The target is a cupin domain-containing protein from Gammaproteobacteria. Its site spans arginine-rich strands, a neighboring patch of nonpolar residues and glycines, and an N-terminal helix.

Target sequence: MKSLFWRFLAKLLARPSVADWIIKRAQRTPYDHLAIADGSRIIRLPHDTALWPGDSWYMRRWWFLRFGRLQIRVHHILLADIGRDMHDHPWQFRTFILRGGYLEAREQAGGVRRRMRLPGTTAAMHRGEFHRIAKVAPDGAWTLFVTWGQRQGWGFKSPAGAVIPHEEYGA

Starting 75-residue minibinder: DDDESDADDEEELEAFELLDALIQGMSIKEFLKKASKMSKREKKKLARIIEIFGGSKDENPEIEDNINLAREVLR

A model of the two together, with the target as the first chain:
Amino acid sequence: MKSLFWRFLAKLLARPSVADWIIKRAQRTPYDHLAIADGSRIIRLPHDTALWPGDSWYMRRWWFLRFGRLQIRVHHILLADIGRDMHDHPWQFRTFILRGGYLEAREQAGGVRRRMRLPGTTAAMHRGEFHRIAKVAPDGAWTLFVTWGQRQGWGFKSPAGAVIPHEEYGA
Amino acid sequence: DDDESDADDEEELEAFELLDALIQGMSIKEFLKKASKMSKREKKKLARIIEIFGGSKDENPEIEDNINLAREVLR
């Protein structure tokens, strides 16, 4: 029942005109992007930073909607996770794939489950689940990233250096 | 909770793995033979995967040609 609603919404959001409008509108409100520096380290940089040769954007980020506890972001994922960047979250979030796509690997009992995340799909991440992006389409993956119930910027950080340098991290 | 059926996930992953094999150097002959055994639904998913992941800007020219041929055959 909830699943049918999310599947329907995911198909709607991936219609080219809808996806393009969402992406274009969100680009009016950029915030800090994530870059890979020194070949491996994820850092937060102002969105208009001119990167050094050899550095690359990992994920570009924009606000789409901020309404109380509901926060909706647009992400442009450009690079796969290097194998040390798996992380869990103290909160649930949901993504919708708008354009492009990626291969997701999730750890679970009995090994790793791999799934394609393509336009018109949606996925939730529950507390305690670990995942990484194993492959990204050449033009990246545009996603709508939705969080609910996140409070006052309190964040979760990994004790080991799996770092998410955005609002949830910046606490 | 996953919002997609396991059957769709498996078919999409198989399509991606076939494309990845082509990118990694599988001959176009072997690729087309494997694709020819797929159902219409599976071929549609393969065509979509090639459209999304089949970028060619950094590929060996032979592999790029093979990907372009696969795209045209499955269009």

Every structure and outcome here is a computed prediction, untested by experiment. Each candidate mutates the running best, initially the starting design. Residues belong to the binder unless marked as the target's.

## Candidate 1

Problem: E12 rests against target M116 and L118, while G55 grazes target P138. Do E12Q and G55S sacrifice predicted binding strength?

Solution: No, it is roughly preserved, and the running best stands. Both replacements keep those contacts, suggesting that position 12 does not need its negative charge.

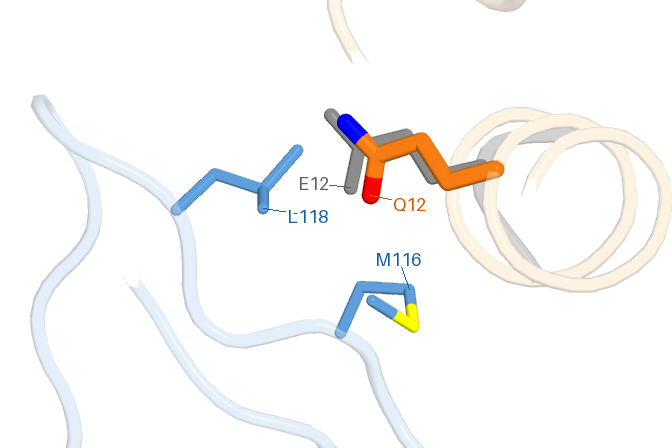
E12Q beside target M116 and L118, with the old side chain gray, the new one orange and target residues blue. Throughout, dashed lines are the polar contacts of just the one model drawn; a bond that most other predictions lack is treated as absent in the text.

## Candidate 2

Problem: D9 forms a salt bridge with target R115, K57 brushes target P138, and D58 has no lasting contact. Do D9A, K57F and D58K raise, lower or preserve modelled binding?

Solution: They roughly preserve it and are not kept. A9 still lies against target R115, so the bridge seems dispensable.

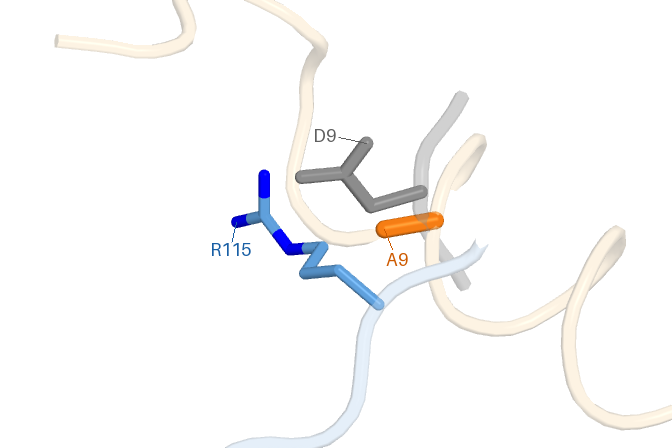
D9A beside target R115.

## Candidate 3

Problem: D2 grazes target R7, and F53, in helix 3, nestles among target G101, Y102, M116, L118, V136 and A137. Is D2E with F53I neutral for predicted binding?

Solution: No, it is severely detrimental, and no reliable pose emerges. Branched isoleucine may be unable to replace a flat ring, though neither mutation is tested alone.

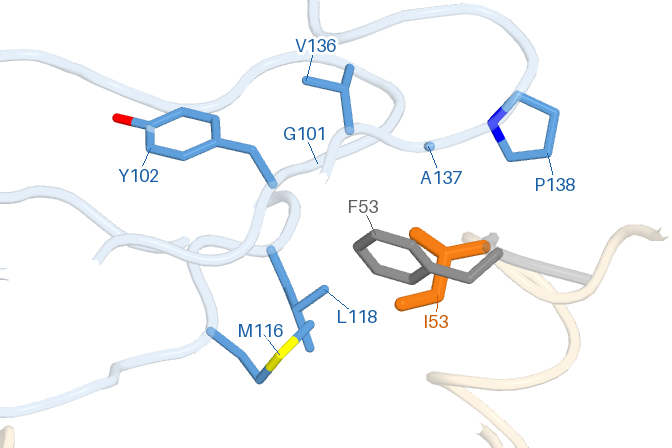
F53I with target G101, Y102, M116 and V136.

## Candidate 4

Problem: F16, in helix 1, touches target L103, M116 and K135, and I49 touches target L118. What do F16Y and I49F, together with D2E, do to computed affinity?

Solution: They reduce it sharply. Although E2 pairs with target R115, Y16 retains only target M116, which F49 now also touches. The larger side chains may crowd this nonpolar patch.

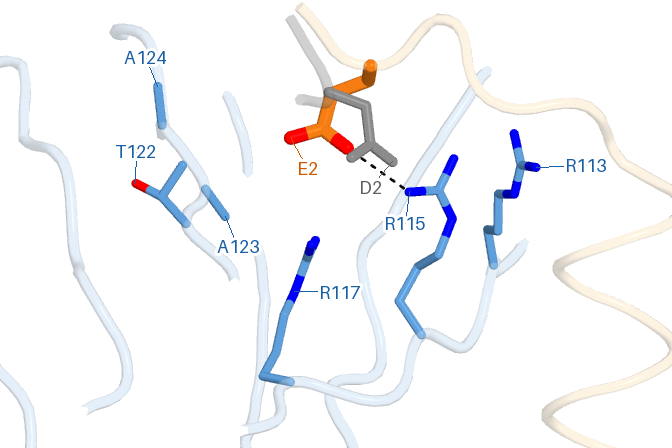
D2E near target R113, R115 and R117.

## Candidate 5

Problem: E4 skims target R7, R115 and T121, while L13 leans on target R114 and E17 bridges to it. Do E4D, L13R and E17S sacrifice predicted strength?

Solution: Yes, it falls. D4 gains bridges to target R113, R115 and R117, but S17 loses contact. Placing R13 against target R114 while removing a nearby acid probably creates repulsion.

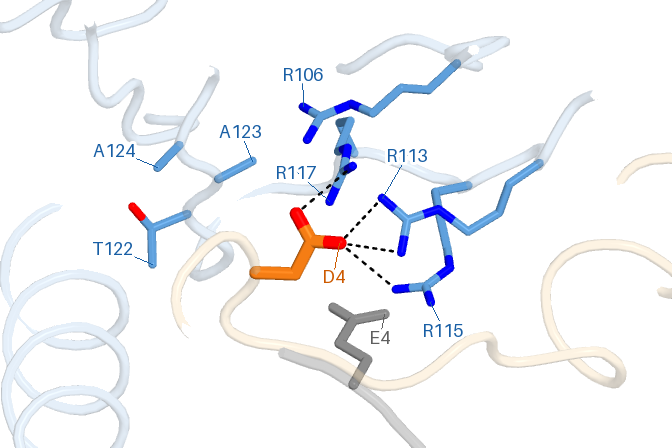
E4D near target R113, R115 and R117, with the old binder overlaid on the new pose.

## Candidate 6

Problem: D2 and E4 touch the target only lightly, whereas D9 pairs with target R115. Do D2Q, E4L and D9E raise, lower or preserve expected binding?

Solution: They leave it about level and are set aside. Q2 and L4 make no stable contact, and E9 bridges target R113 and R115. The two loop acids apparently contribute little in this pose.

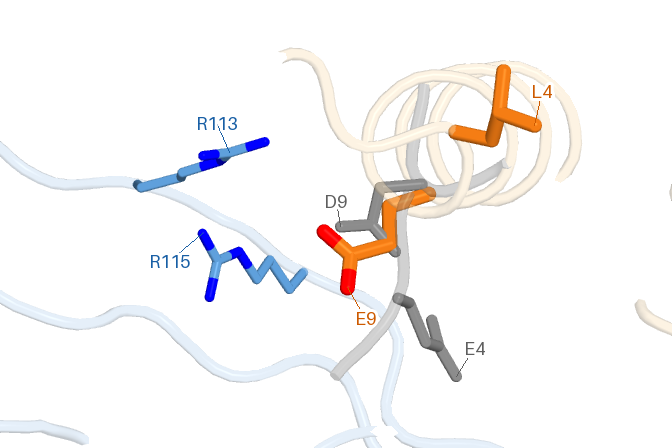
E4L and D9E with target R113 and R115, the old binder overlaid on the new pose.

## Candidate 7

Problem: D2 lies near target R7, and F53 covers the patch around target G101. Is D2E with F53Y neutral for modelled binding?

Solution: No, it is very harmful. E2 has no steady partner, and Y53 hydrogen-bonds to the target's Y102 backbone but leaves target L118. That bond may not repay the cost of stripping water from the hydroxyl.

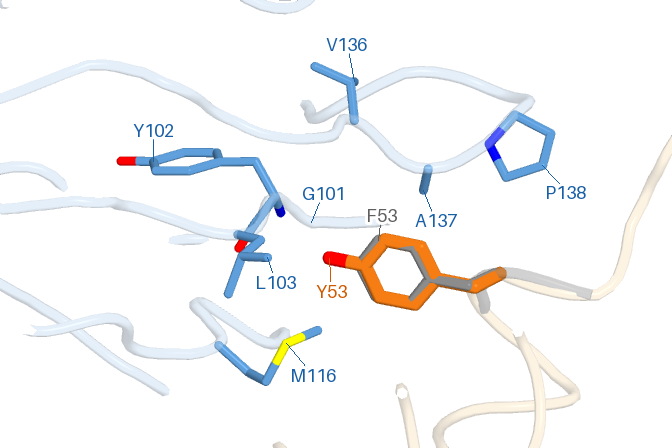
F53Y among target G101, Y102, M116 and V136.

## Candidate 8

Problem: D1 brushes target H126, D9 bridges target R115, and F53 fills its usual patch. What do D1Y, D9F and F53Y do to predicted affinity?

Solution: They greatly reduce it. Y1 meets target R106 and F9 meets target R115. Y53 makes backbone hydrogen bonds but loses target L118 and V136, again suggesting that a hydroxyl fits poorly.

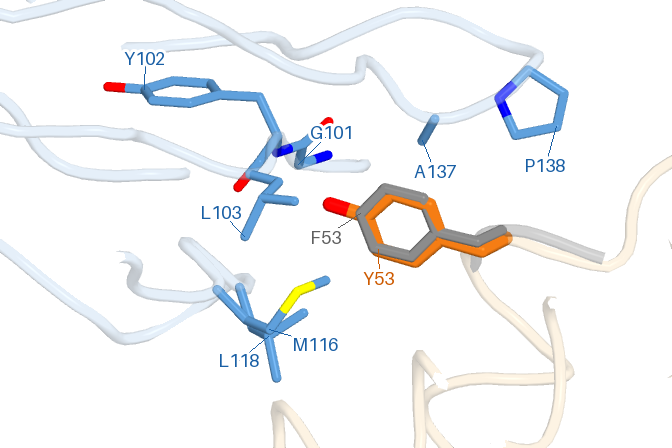
F53Y among target G101, Y102, M116 and A137.

## Candidate 9

Problem: E4 only skims the target, while D9 pairs with target R115. Do E4V and D9A sacrifice computed strength?

Solution: No, it improves, and this becomes the running best. V4 settles against target T121, A9 stays on target R115, and D3 adds a hydrogen bond to the target's T122 backbone. Since D9A also appears in neutral candidate 2, valine seating the loop is the likelier cause.

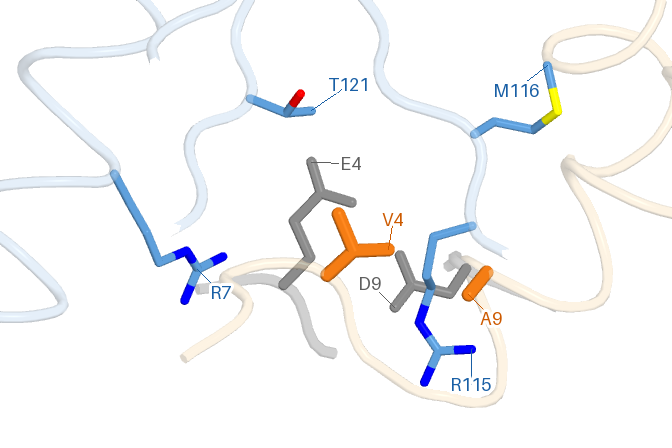
E4V and D9A with target R7, R115 and T121.

## Candidate 10

Problem: E12 lies along target M116 and L118, and Q24 and S56 lack stable contacts. Do E12K, Q24N and S56G raise, lower or preserve predicted binding?

Solution: They lower it steeply. K12 keeps both contacts and G56 grazes target P138, but V4 slips off target T121. The contacts at the mutated positions do not explain the drop.

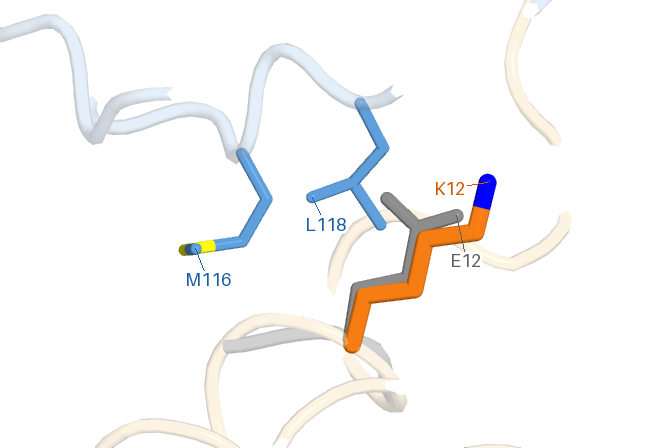
E12K beside target M116 and L118.

## Candidate 11

Problem: E17 bridges target R114, while Q24 and D58 have no regular target partner. Are E17L, Q24N and D58K neutral for expected binding?

Solution: Yes, roughly, and the running best stays. L17 scarcely reaches target R114, so this bridge also looks optional.

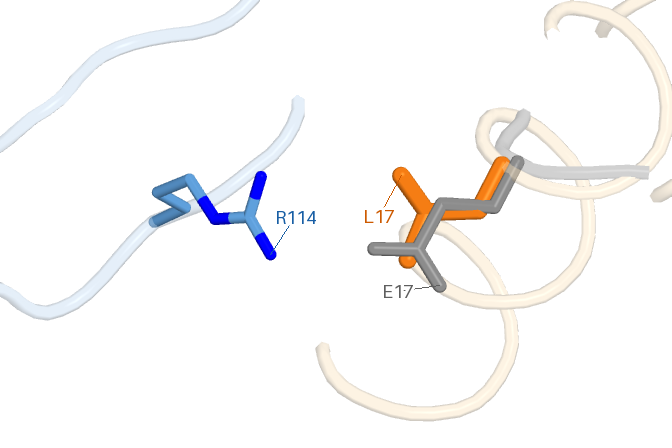
E17L beside target R114.

## Candidate 12

Problem: Loop residues S5 and S56 make no lasting contact, and E12 touches target M116 and L118. What do S5P, E12K and S56G do to modelled affinity?

Solution: They raise it, and all three carry forward. The pose shifts: P5's backbone hydrogen-bonds to target R7, D2 bridges target R113, and D3 engages target R94 and A124. Candidate 10 shares E12K and S56G, so proline may be helping by stiffening the loop, though Q24N is also absent here.

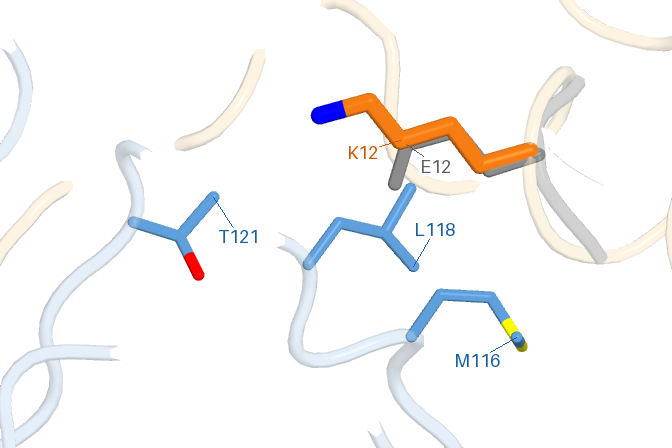
E12K with target M116, L118 and T121.

## Candidate 13

Problem: D2 now pairs with target R113 and R115, D3 pairs with target R94, and F53 occupies its patch. Do D2E, D3L and F53M sacrifice predicted strength?

Solution: Yes, heavily. E2 moves to target R106 and R117, L3 loses its hold, and M53 misses target Y102 and L118. Losing either the charge or the ring could be responsible.

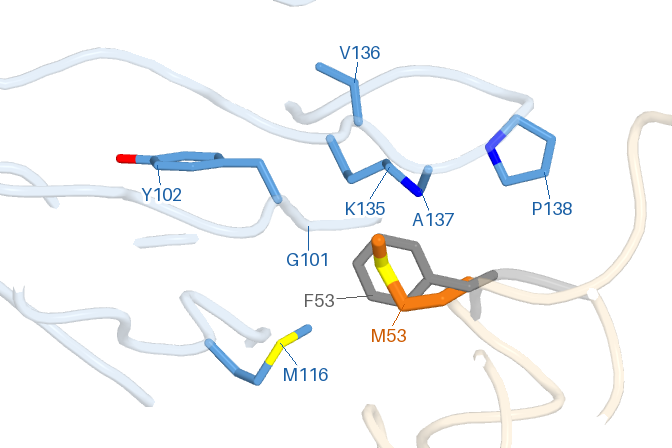
F53M among target G101, M116, K135 and V136.

## Candidate 14

Problem: E17 bridges target R114, and K45 and D58 make no steady contact. Do E17L, K45H and D58K raise, lower or preserve computed binding?

Solution: They raise it, giving a new running best. L17 merely brushes target R114, and H45 and K58 find no partner, so the contacts leave the gain unexplained.

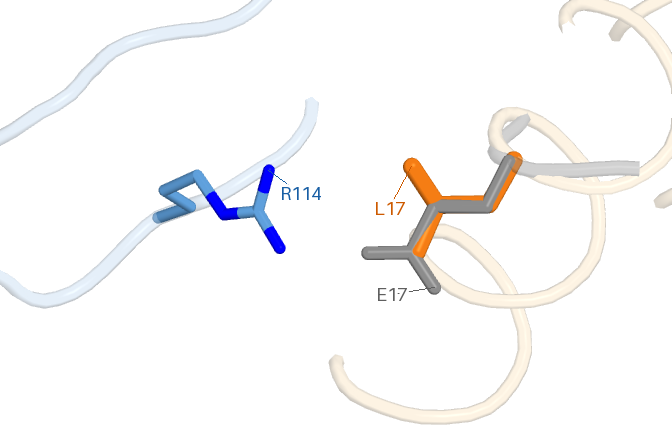
E17L near target R114.

## Candidate 15

Problem: D2 bridges target R113, R115 and R117, V4 touches target S3, W6, R7 and T122, and F16 spans target L103, M116 and K135. Are D2A, V4M and F16V neutral for predicted binding?

Solution: No, they are strongly detrimental. A2 loses the bridges, M4 leaves target S3 and W6, and V16 falls short of target L103. Each loss plausibly contributes.

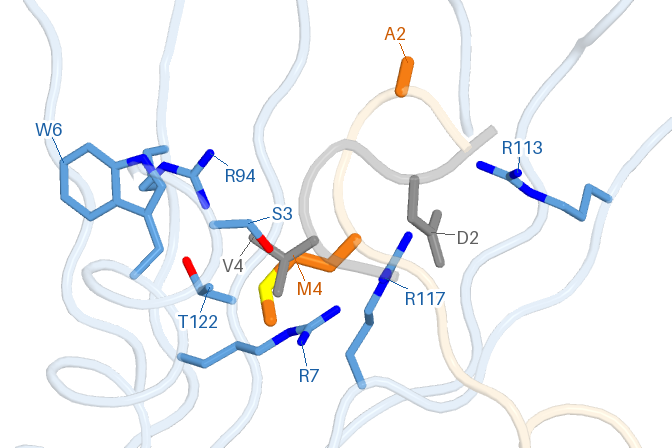
V4M and D2A with target W6, R7, R113 and T122.

## Candidate 16

Problem: D3 holds target R94 and A124, while F16 and F53 both press on target M116. What do D3L, F16W and F53W do to expected affinity?

Solution: They cut it sharply. Both tryptophans keep broad contact, but L3 gives up a salt bridge and a hydrogen bond. The missing acid is a likely cause, although ring bulk may also matter.

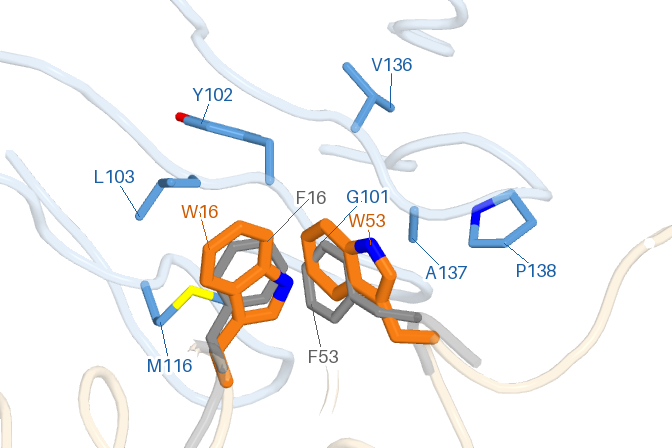
F53W and F16W among target Y102, L103, M116 and V136.

## Candidate 17

Problem: V4 sits against the target's N-terminal helix and T122, L13 rests on target R114, and Q24 has no stable contact. Do V4E, L13E and Q24N sacrifice modelled strength?

Solution: Yes, by a wide margin. E4 keeps only target R7, E13 touches target R114 without bridging, and D3 and P5 lose their hydrogen bonds. Added charge seems a poor substitute for nonpolar packing here.

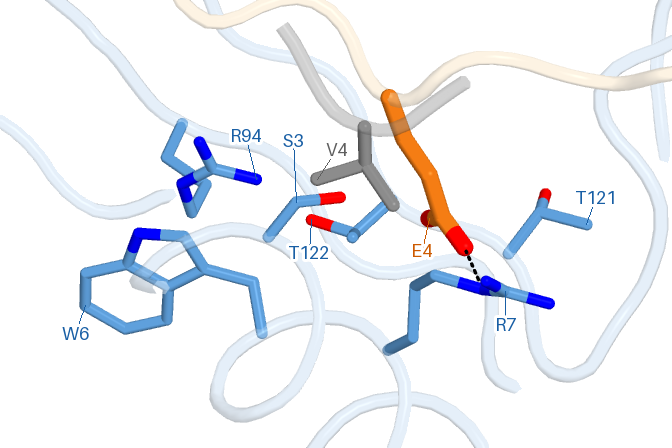
V4E with target S3, W6, R7 and T122.

## What the target wants

Candidate 14 is the overall best, predicted to bind far better than the start. It carries E4V, S5P, D9A, E12K, E17L, K45H, S56G and D58K.

Final sequence: DDDVPDADAEEKLEAFLLLDALIQGMSIKEFLKKASKMSKREKKHLARIIEIFGGGKKENPEIEDNINLAREVLR

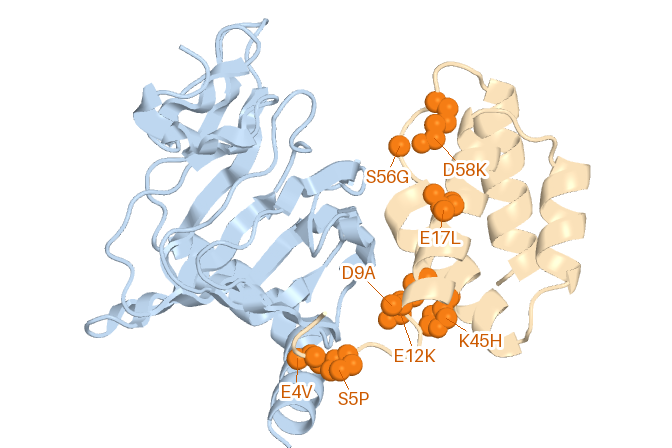
The final complex, with the target pale blue, the binder pale orange and side chains that differ from the start as orange spheres.

The predictions favor phenylalanines at positions 16 and 53, around target M116, supported by nonpolar I49 and I52 and by R48's hydrogen bond to the target's P119 backbone. Every candidate replacing either phenylalanine fares much worse, though always alongside other mutations.

In the N-terminal loop, they favor aspartates at 2 and 3 facing target arginines, a compact valine at 4 and proline at 5. Leucine suits position 13, while positions 9, 12 and 17 need no acid.

They argue against shrinking, enlarging or hydroxylating the two rings, removing D3's charge, or putting a charge at position 13 or back at position 4. Even on this arginine-rich target, acids appear to help only where they leave the nonpolar packing intact.